# A helical minibinder against Mediator subunit 11

A phenylalanine lodged between the binder's two helices marked this site on the target, Mediator of RNA polymerase II transcription subunit 11 from Saccharomycetaceae. Around it ran a long, largely hydrophobic helical surface. All structures and effects on binding here were computed, and none was measured.

Target sequence: MQPPYIQERLKSLNDIETQLCSMLQEASQVTFIFGELKRGNESVKPQFENHVKQFYERLDKSTTQLRKEIQLLDENVGTRLLPINVNKKALGQDTEKMEEQLDLLSAILDPSKSK

Starting binder, 63 residues: PSKKERIRITKESIDRNIALIQIYFAAQLNNSGGDAIMYARLIVKAIQDLLADVATLVEIAEN

Each round mutated the working design, meaning the best binder up to that point. Residues belong to the binder unless marked as the target's.

## The aromatic patch and the connecting loop

In round 1, given F25→M/L51→V, the model expected essentially unaltered binding. On helix 1, methionine kept the ring's contacts with target V30, F55 and Y56 but lost target V52. On helix 2, valine stayed against target E17 and L20 but lost target C21. The smaller hydrophobes apparently covered enough surface, but were not adopted.

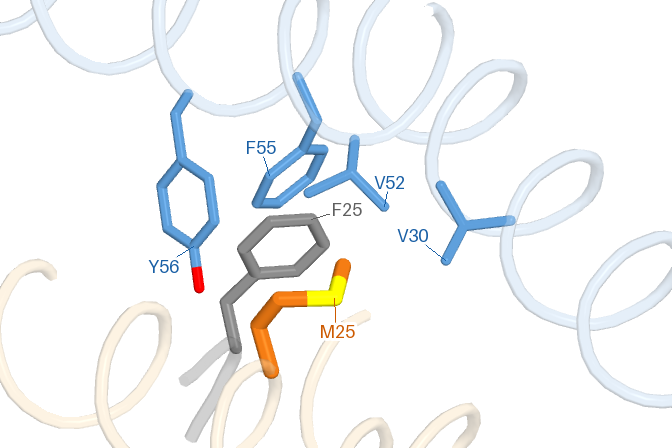
F25→M, with the old side chain in gray, the new in orange, and target V30, V52, F55 and Y56 in blue. Dashes in these pictures mark polar contacts in a single prediction; the description keeps to bonds found in a majority of the models.

Round 2 set N31→H against the working design, and its predicted binding was inferior. This loop asparagine had grazed target F34 and K38, while histidine brushed only F34. So faint a change did not clearly explain the loss.

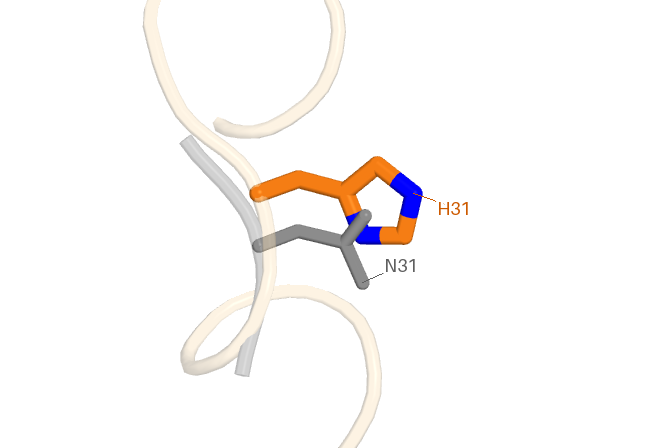
N31→H, with no target residue near enough to be drawn.

## Along the two helices

Round 3 tried L51→M/E62→L, and the computed consequence for complex formation was a large loss. On helix 2, L51 had rested against target E17, L20 and C21, and E62 against target L10. The variant could not be placed reliably, leaving no new contacts to interpret and no way to divide the blame.

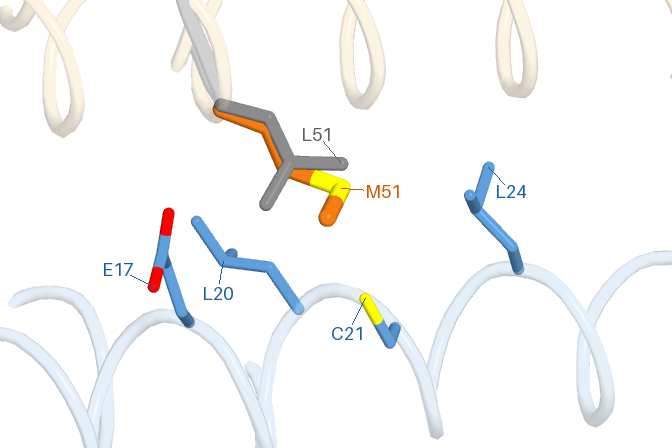
L51→M laid onto the earlier pose, with target E17, L20, C21 and L24.

When I18→R was introduced in round 4, predicted binding declined sharply. Midway along helix 1, isoleucine had lain against target T63. The binder now took a different pose, with arginine contacting target L24 and hydrogen bonding to its backbone. The original seat probably could not accommodate a long, charged side chain.

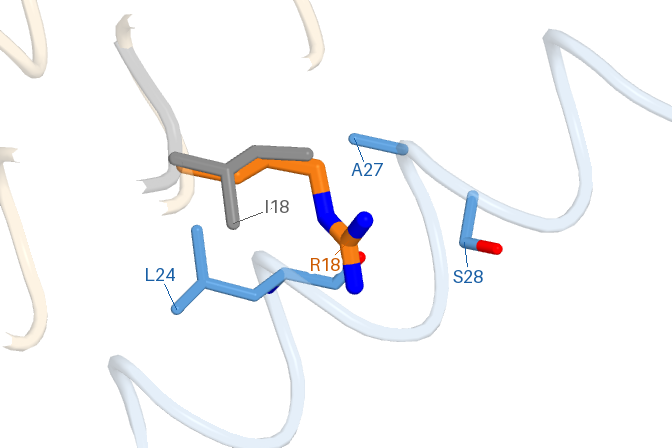
I18→R with target L24, A27 and S28, the old binder laid onto the new pose.

What I7→Q did to modelled binding in round 5 was reduce it greatly. Early in helix 1, isoleucine had nestled among target L73, D74 and V77, whereas glutamine only skimmed V77. The pose shifted, parting I14 from target L66, L51 from target C21 and L57 from target L13. This suggested that I7 was a hydrophobic anchor that helped align both helices.

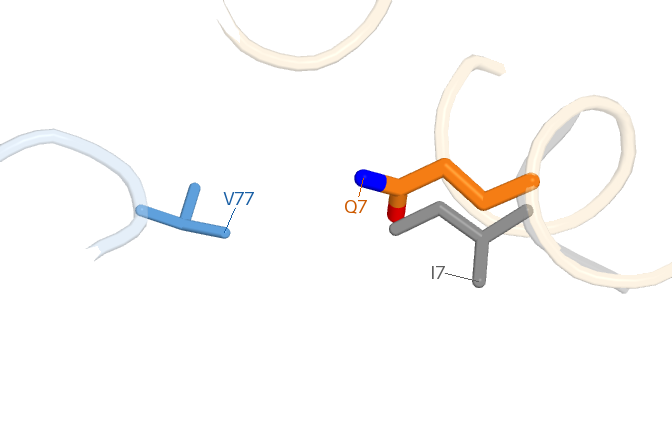
I7→Q with target V77, the old binder laid onto the new pose.

In round 6, predicted binding by R16→I/V54→L trailed far behind that of the working design. Position 16 had no lasting target contact in either form. On helix 2, leucine at 54 kept target L13 but traded target L66 for L91, and the shifted binder lost the contacts of L51 with target C21 and L57 with target L13. Crowding at 54 was a plausible cause, though neither mutation was tested alone.

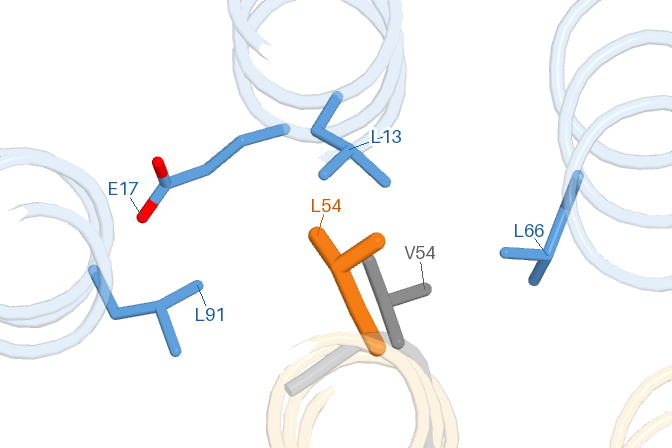
V54→L with target L13, E17, L66 and L91, the old binder laid onto the new pose.

## The face of helix 2

Given L51→M alone in round 7, the model expected diminished binding. Methionine met target E17, L20 and C21 just as leucine had, so the contacts offered little explanation, although the pose moved. The loss was milder than in round 3, implying that E62→L had added to the damage there.

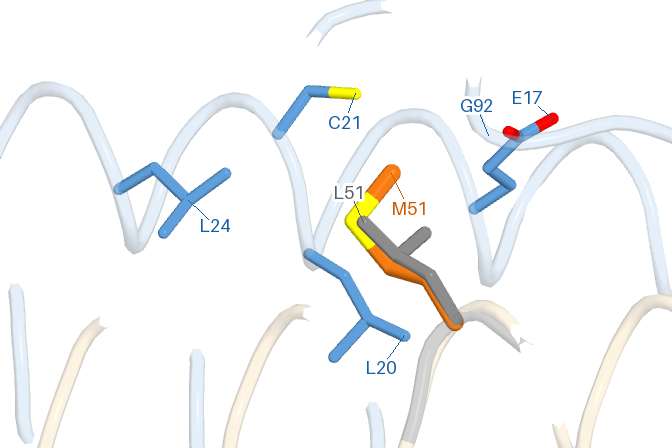
L51→M with target E17, L20, C21 and L24, the old binder laid onto the new pose.

Compared with the working design in round 8, A40→L was predicted to be inferior. Near the start of helix 2, alanine had sat against target T31. Leucine also reached target A27, S28 and L102, but the pose shifted. Its bulk may have won those contacts at the expense of the overall fit.

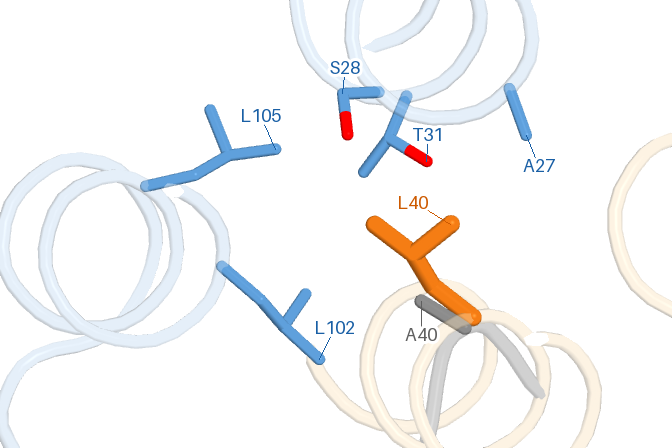
A40→L with target A27, S28, T31 and L102, the old binder laid onto the new pose.

For V44→I/I47→Y in round 9, the computed consequence was a large loss of binding. V44 had leaned on target L24, and I47 had fitted among target L20, M23, L24 and F55. No dependable pose emerged for the variant. Enlarging residues on adjacent turns, one with a polar ring, may have overfilled this hydrophobic centre.

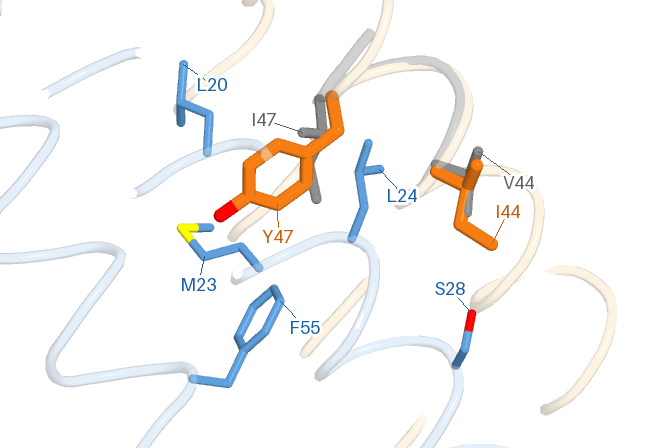
V44→I/I47→Y laid onto the earlier pose, with target L20, M23, L24, S28 and F55.

When L51→R was introduced in round 10, predicted binding improved. Arginine gave up leucine's contact with target C21, stayed against target E17 and L20, and formed a salt bridge with that glutamate. Its aliphatic stem probably stood in for leucine while its tip supplied a charge that valine and methionine had lacked. R51 joined the working design.

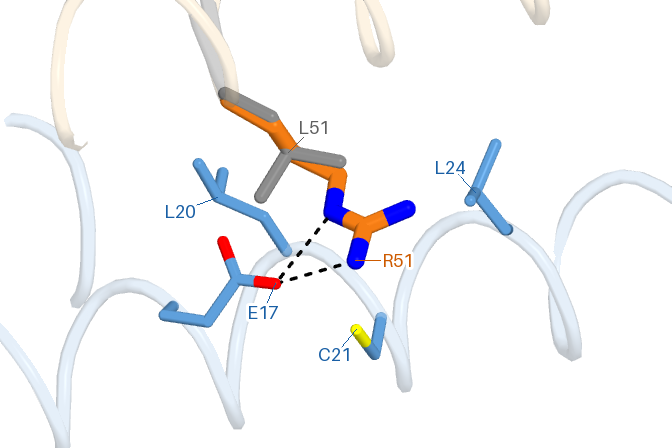
L51→R with target E17, L20, C21 and L24.

## The loop and the chain termini

What N31→L did to modelled binding in round 11 was essentially nothing. Leucine, like asparagine, made only glancing contact with target F34, so the added hydrophobic surface seemed to find little to bury against. Asparagine stayed.

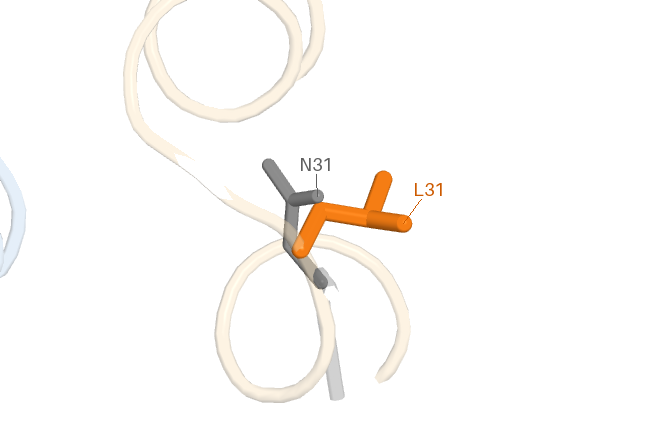
N31→L, the old binder laid onto the new pose, with no target residue near enough to be drawn.

In round 12, predicted binding by P1→S/E62→K surpassed that of the working design. Serine lightly touched target V77, where the N-terminal proline had made no steady contact. At the end of helix 2, lysine lay against target L10 as glutamate had. The charge reversal may have suited the surroundings, but the contacts did not settle which mutation helped. Both were carried forward.

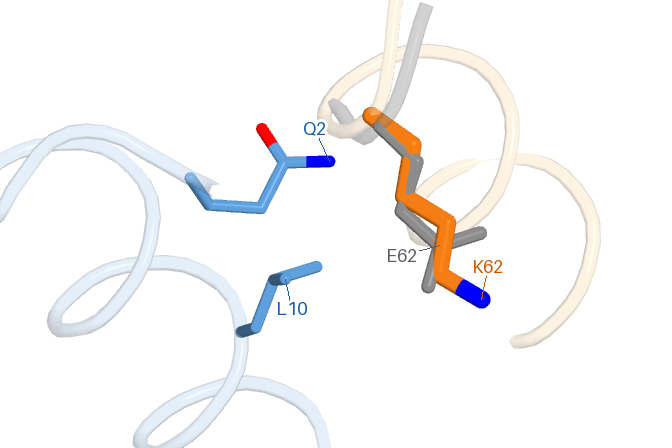
E62→K with target Q2 and L10.

## Helix 1 and the region around the turn

Given I14→A in round 13, the model expected about the same binding. Isoleucine had pressed against target L66 and I70, which alanine scarcely reached. Contacts gained between A36 and target F34, and between L57 and target I70, may have compensated. The working design kept I14.

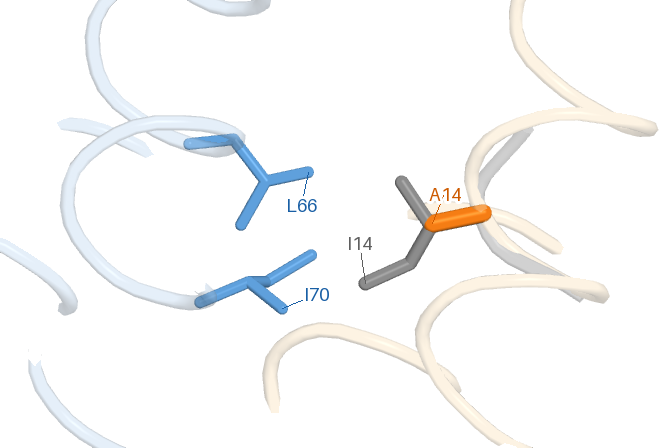
I14→A with target L66 and I70.

Round 14 set F25→I/A40→R against the working design, and its computed binding was inferior. Isoleucine retained target F55 and Y56 but lost target V30 and V52, and Q22 came away from target L59. Arginine at 40 contacted target T31 as alanine had. Poorer filling of the aromatic patch or extra bulk at 40 could each have contributed.

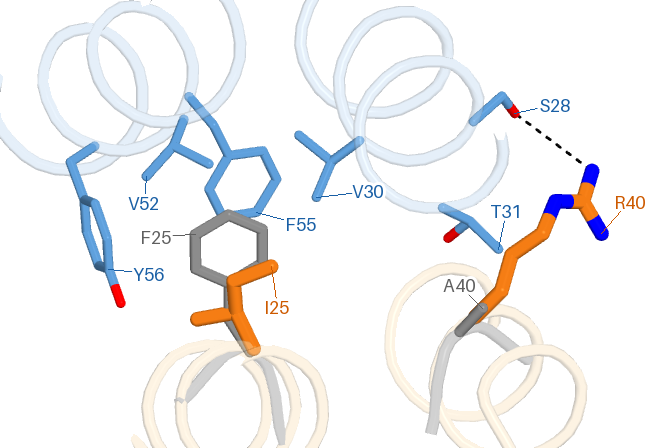
F25→I/A40→R with target S28, V30, T31, V52, F55 and Y56.

Round 15 tried A26→T/L29→F, with no real difference in predicted complex formation. Late in helix 1, A26 had only grazed target Y56, while threonine hydrogen bonded to target Y56 and Q101. Phenylalanine at 29 kept target F48 and exchanged target V52 for V30, F34 and L105. Q28 lost its hydrogen bond to target T31, perhaps offsetting these additions. Neither mutation was kept.

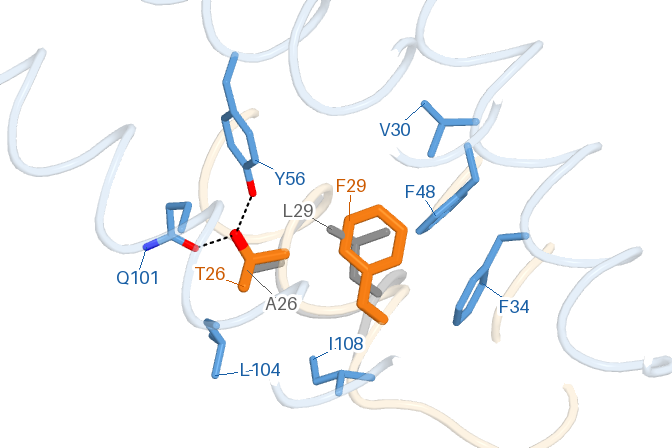
A26→T/L29→F with target V30, F34, F48, Y56 and Q101, the old binder laid onto the new pose.

When N31→S/I43→T was introduced in round 16, modelled binding improved. In the loop, asparagine's faint contacts with target F34 and K38 gave way to a backbone hydrogen bond between S31 and target K38. On helix 2, I43 had only skimmed target A27 and F55 in the working design, whereas threonine settled against that phenylalanine. Smaller side chains may have allowed a closer fit, though their separate effects were unknown. Both entered the working design.

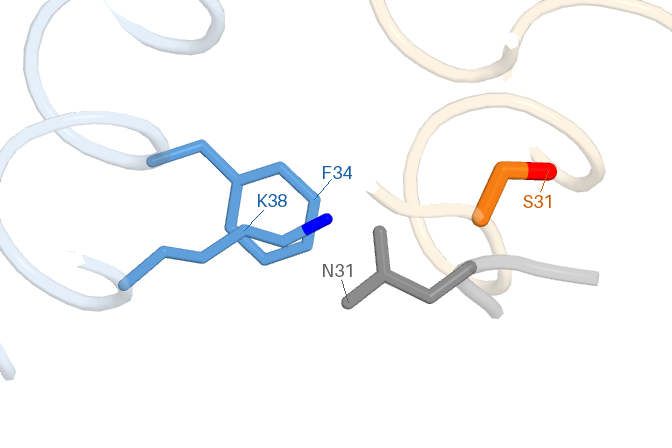
N31→S with target F34 and K38.

In round 17, predicted binding by I18→N/F25→V trailed that of the working design. Asparagine preserved the contact with target T63, but valine reached only target F55 and Y56, losing target V30 and V52. New contacts of L29 with target F34 and L57 with target I70 did not make up the difference. As in round 14, a short, branched residue seemed a poor substitute for F25, although polarity at 18 may also have mattered.

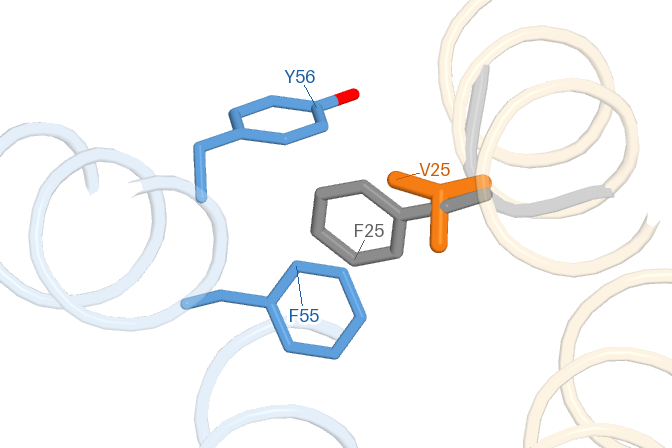
F25→V with target F55 and Y56, the old binder laid onto the new pose.

Given I14→T/I37→T in round 18, the model expected little change in binding. Threonine at 14 maintained the contacts with target L66 and I70, plausibly through its methyl group, and L57 gained target I70. Early in helix 2, position 37 lost only a marginal contact with target T31. The pair was not adopted.

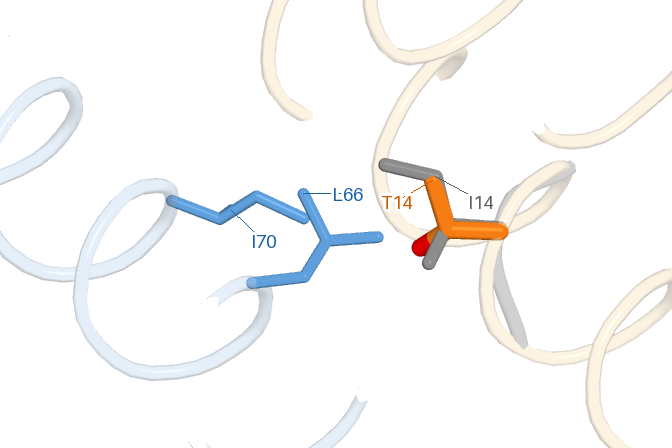
I14→T with target L66 and I70.

Set against the working design in round 19, Q28→N was indistinguishable in predicted binding. Near the end of helix 1, the shorter amide lost the hydrogen bond to target T31 and merely brushed target T31 and F34. That bond therefore seemed to contribute little. Q28 remained.

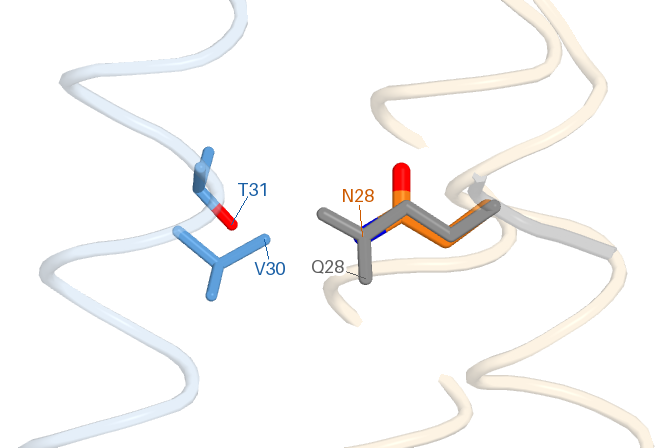
Q28→N with target V30 and T31.

## The whole interface

The best design overall came from round 16 and carried P1→S/N31→S/I43→T/L51→R/E62→K. Its predicted binding was far better than that of the starting binder.

Final sequence: SSKKERIRITKESIDRNIALIQIYFAAQLNSSGGDAIMYARLTVKAIQDLRADVATLVEIAKN

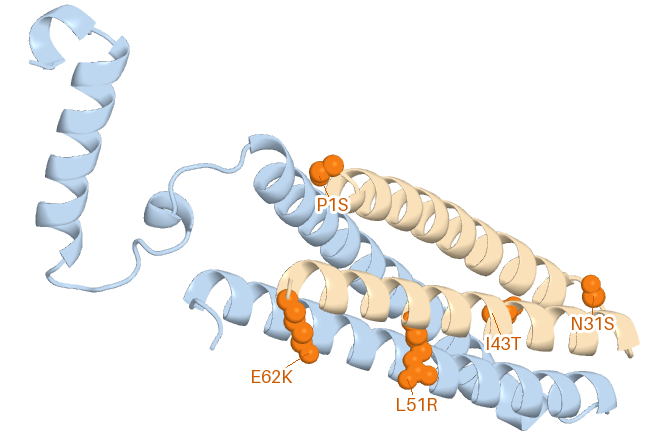
The final complex, with the target in pale blue, the binder in pale orange and side chains that differ from the start as orange spheres.

The predictions favored a closely fitted hydrophobic face. On helix 1, that meant I7 against target L73 and V77, I18 against target T63, and a far-reaching hydrophobe at 25, such as phenylalanine, spanning target V30, V52, F55 and Y56. On helix 2, it meant modest aliphatic residues at 44, 47 and 54, along target L24, F55, L13 and L66.

Around this core, the predictions favored arginine at 51 opposite target E17, the small polar pair S31 and T43 near target K38 and F55, and S1 together with K62. Positions 14 and 28 tolerated smaller side chains.

The predictions argued against glutamine at 7, arginine at 18, histidine at 31, leucine at 40 and methionine at 51. On the evidence of paired mutations only, they also disfavored isoleucine or valine at 25, leucine at 62, and added bulk at 44, 47 or 54. Extra contacts alone did not ensure better predicted binding, and every gain came with the pose preserved.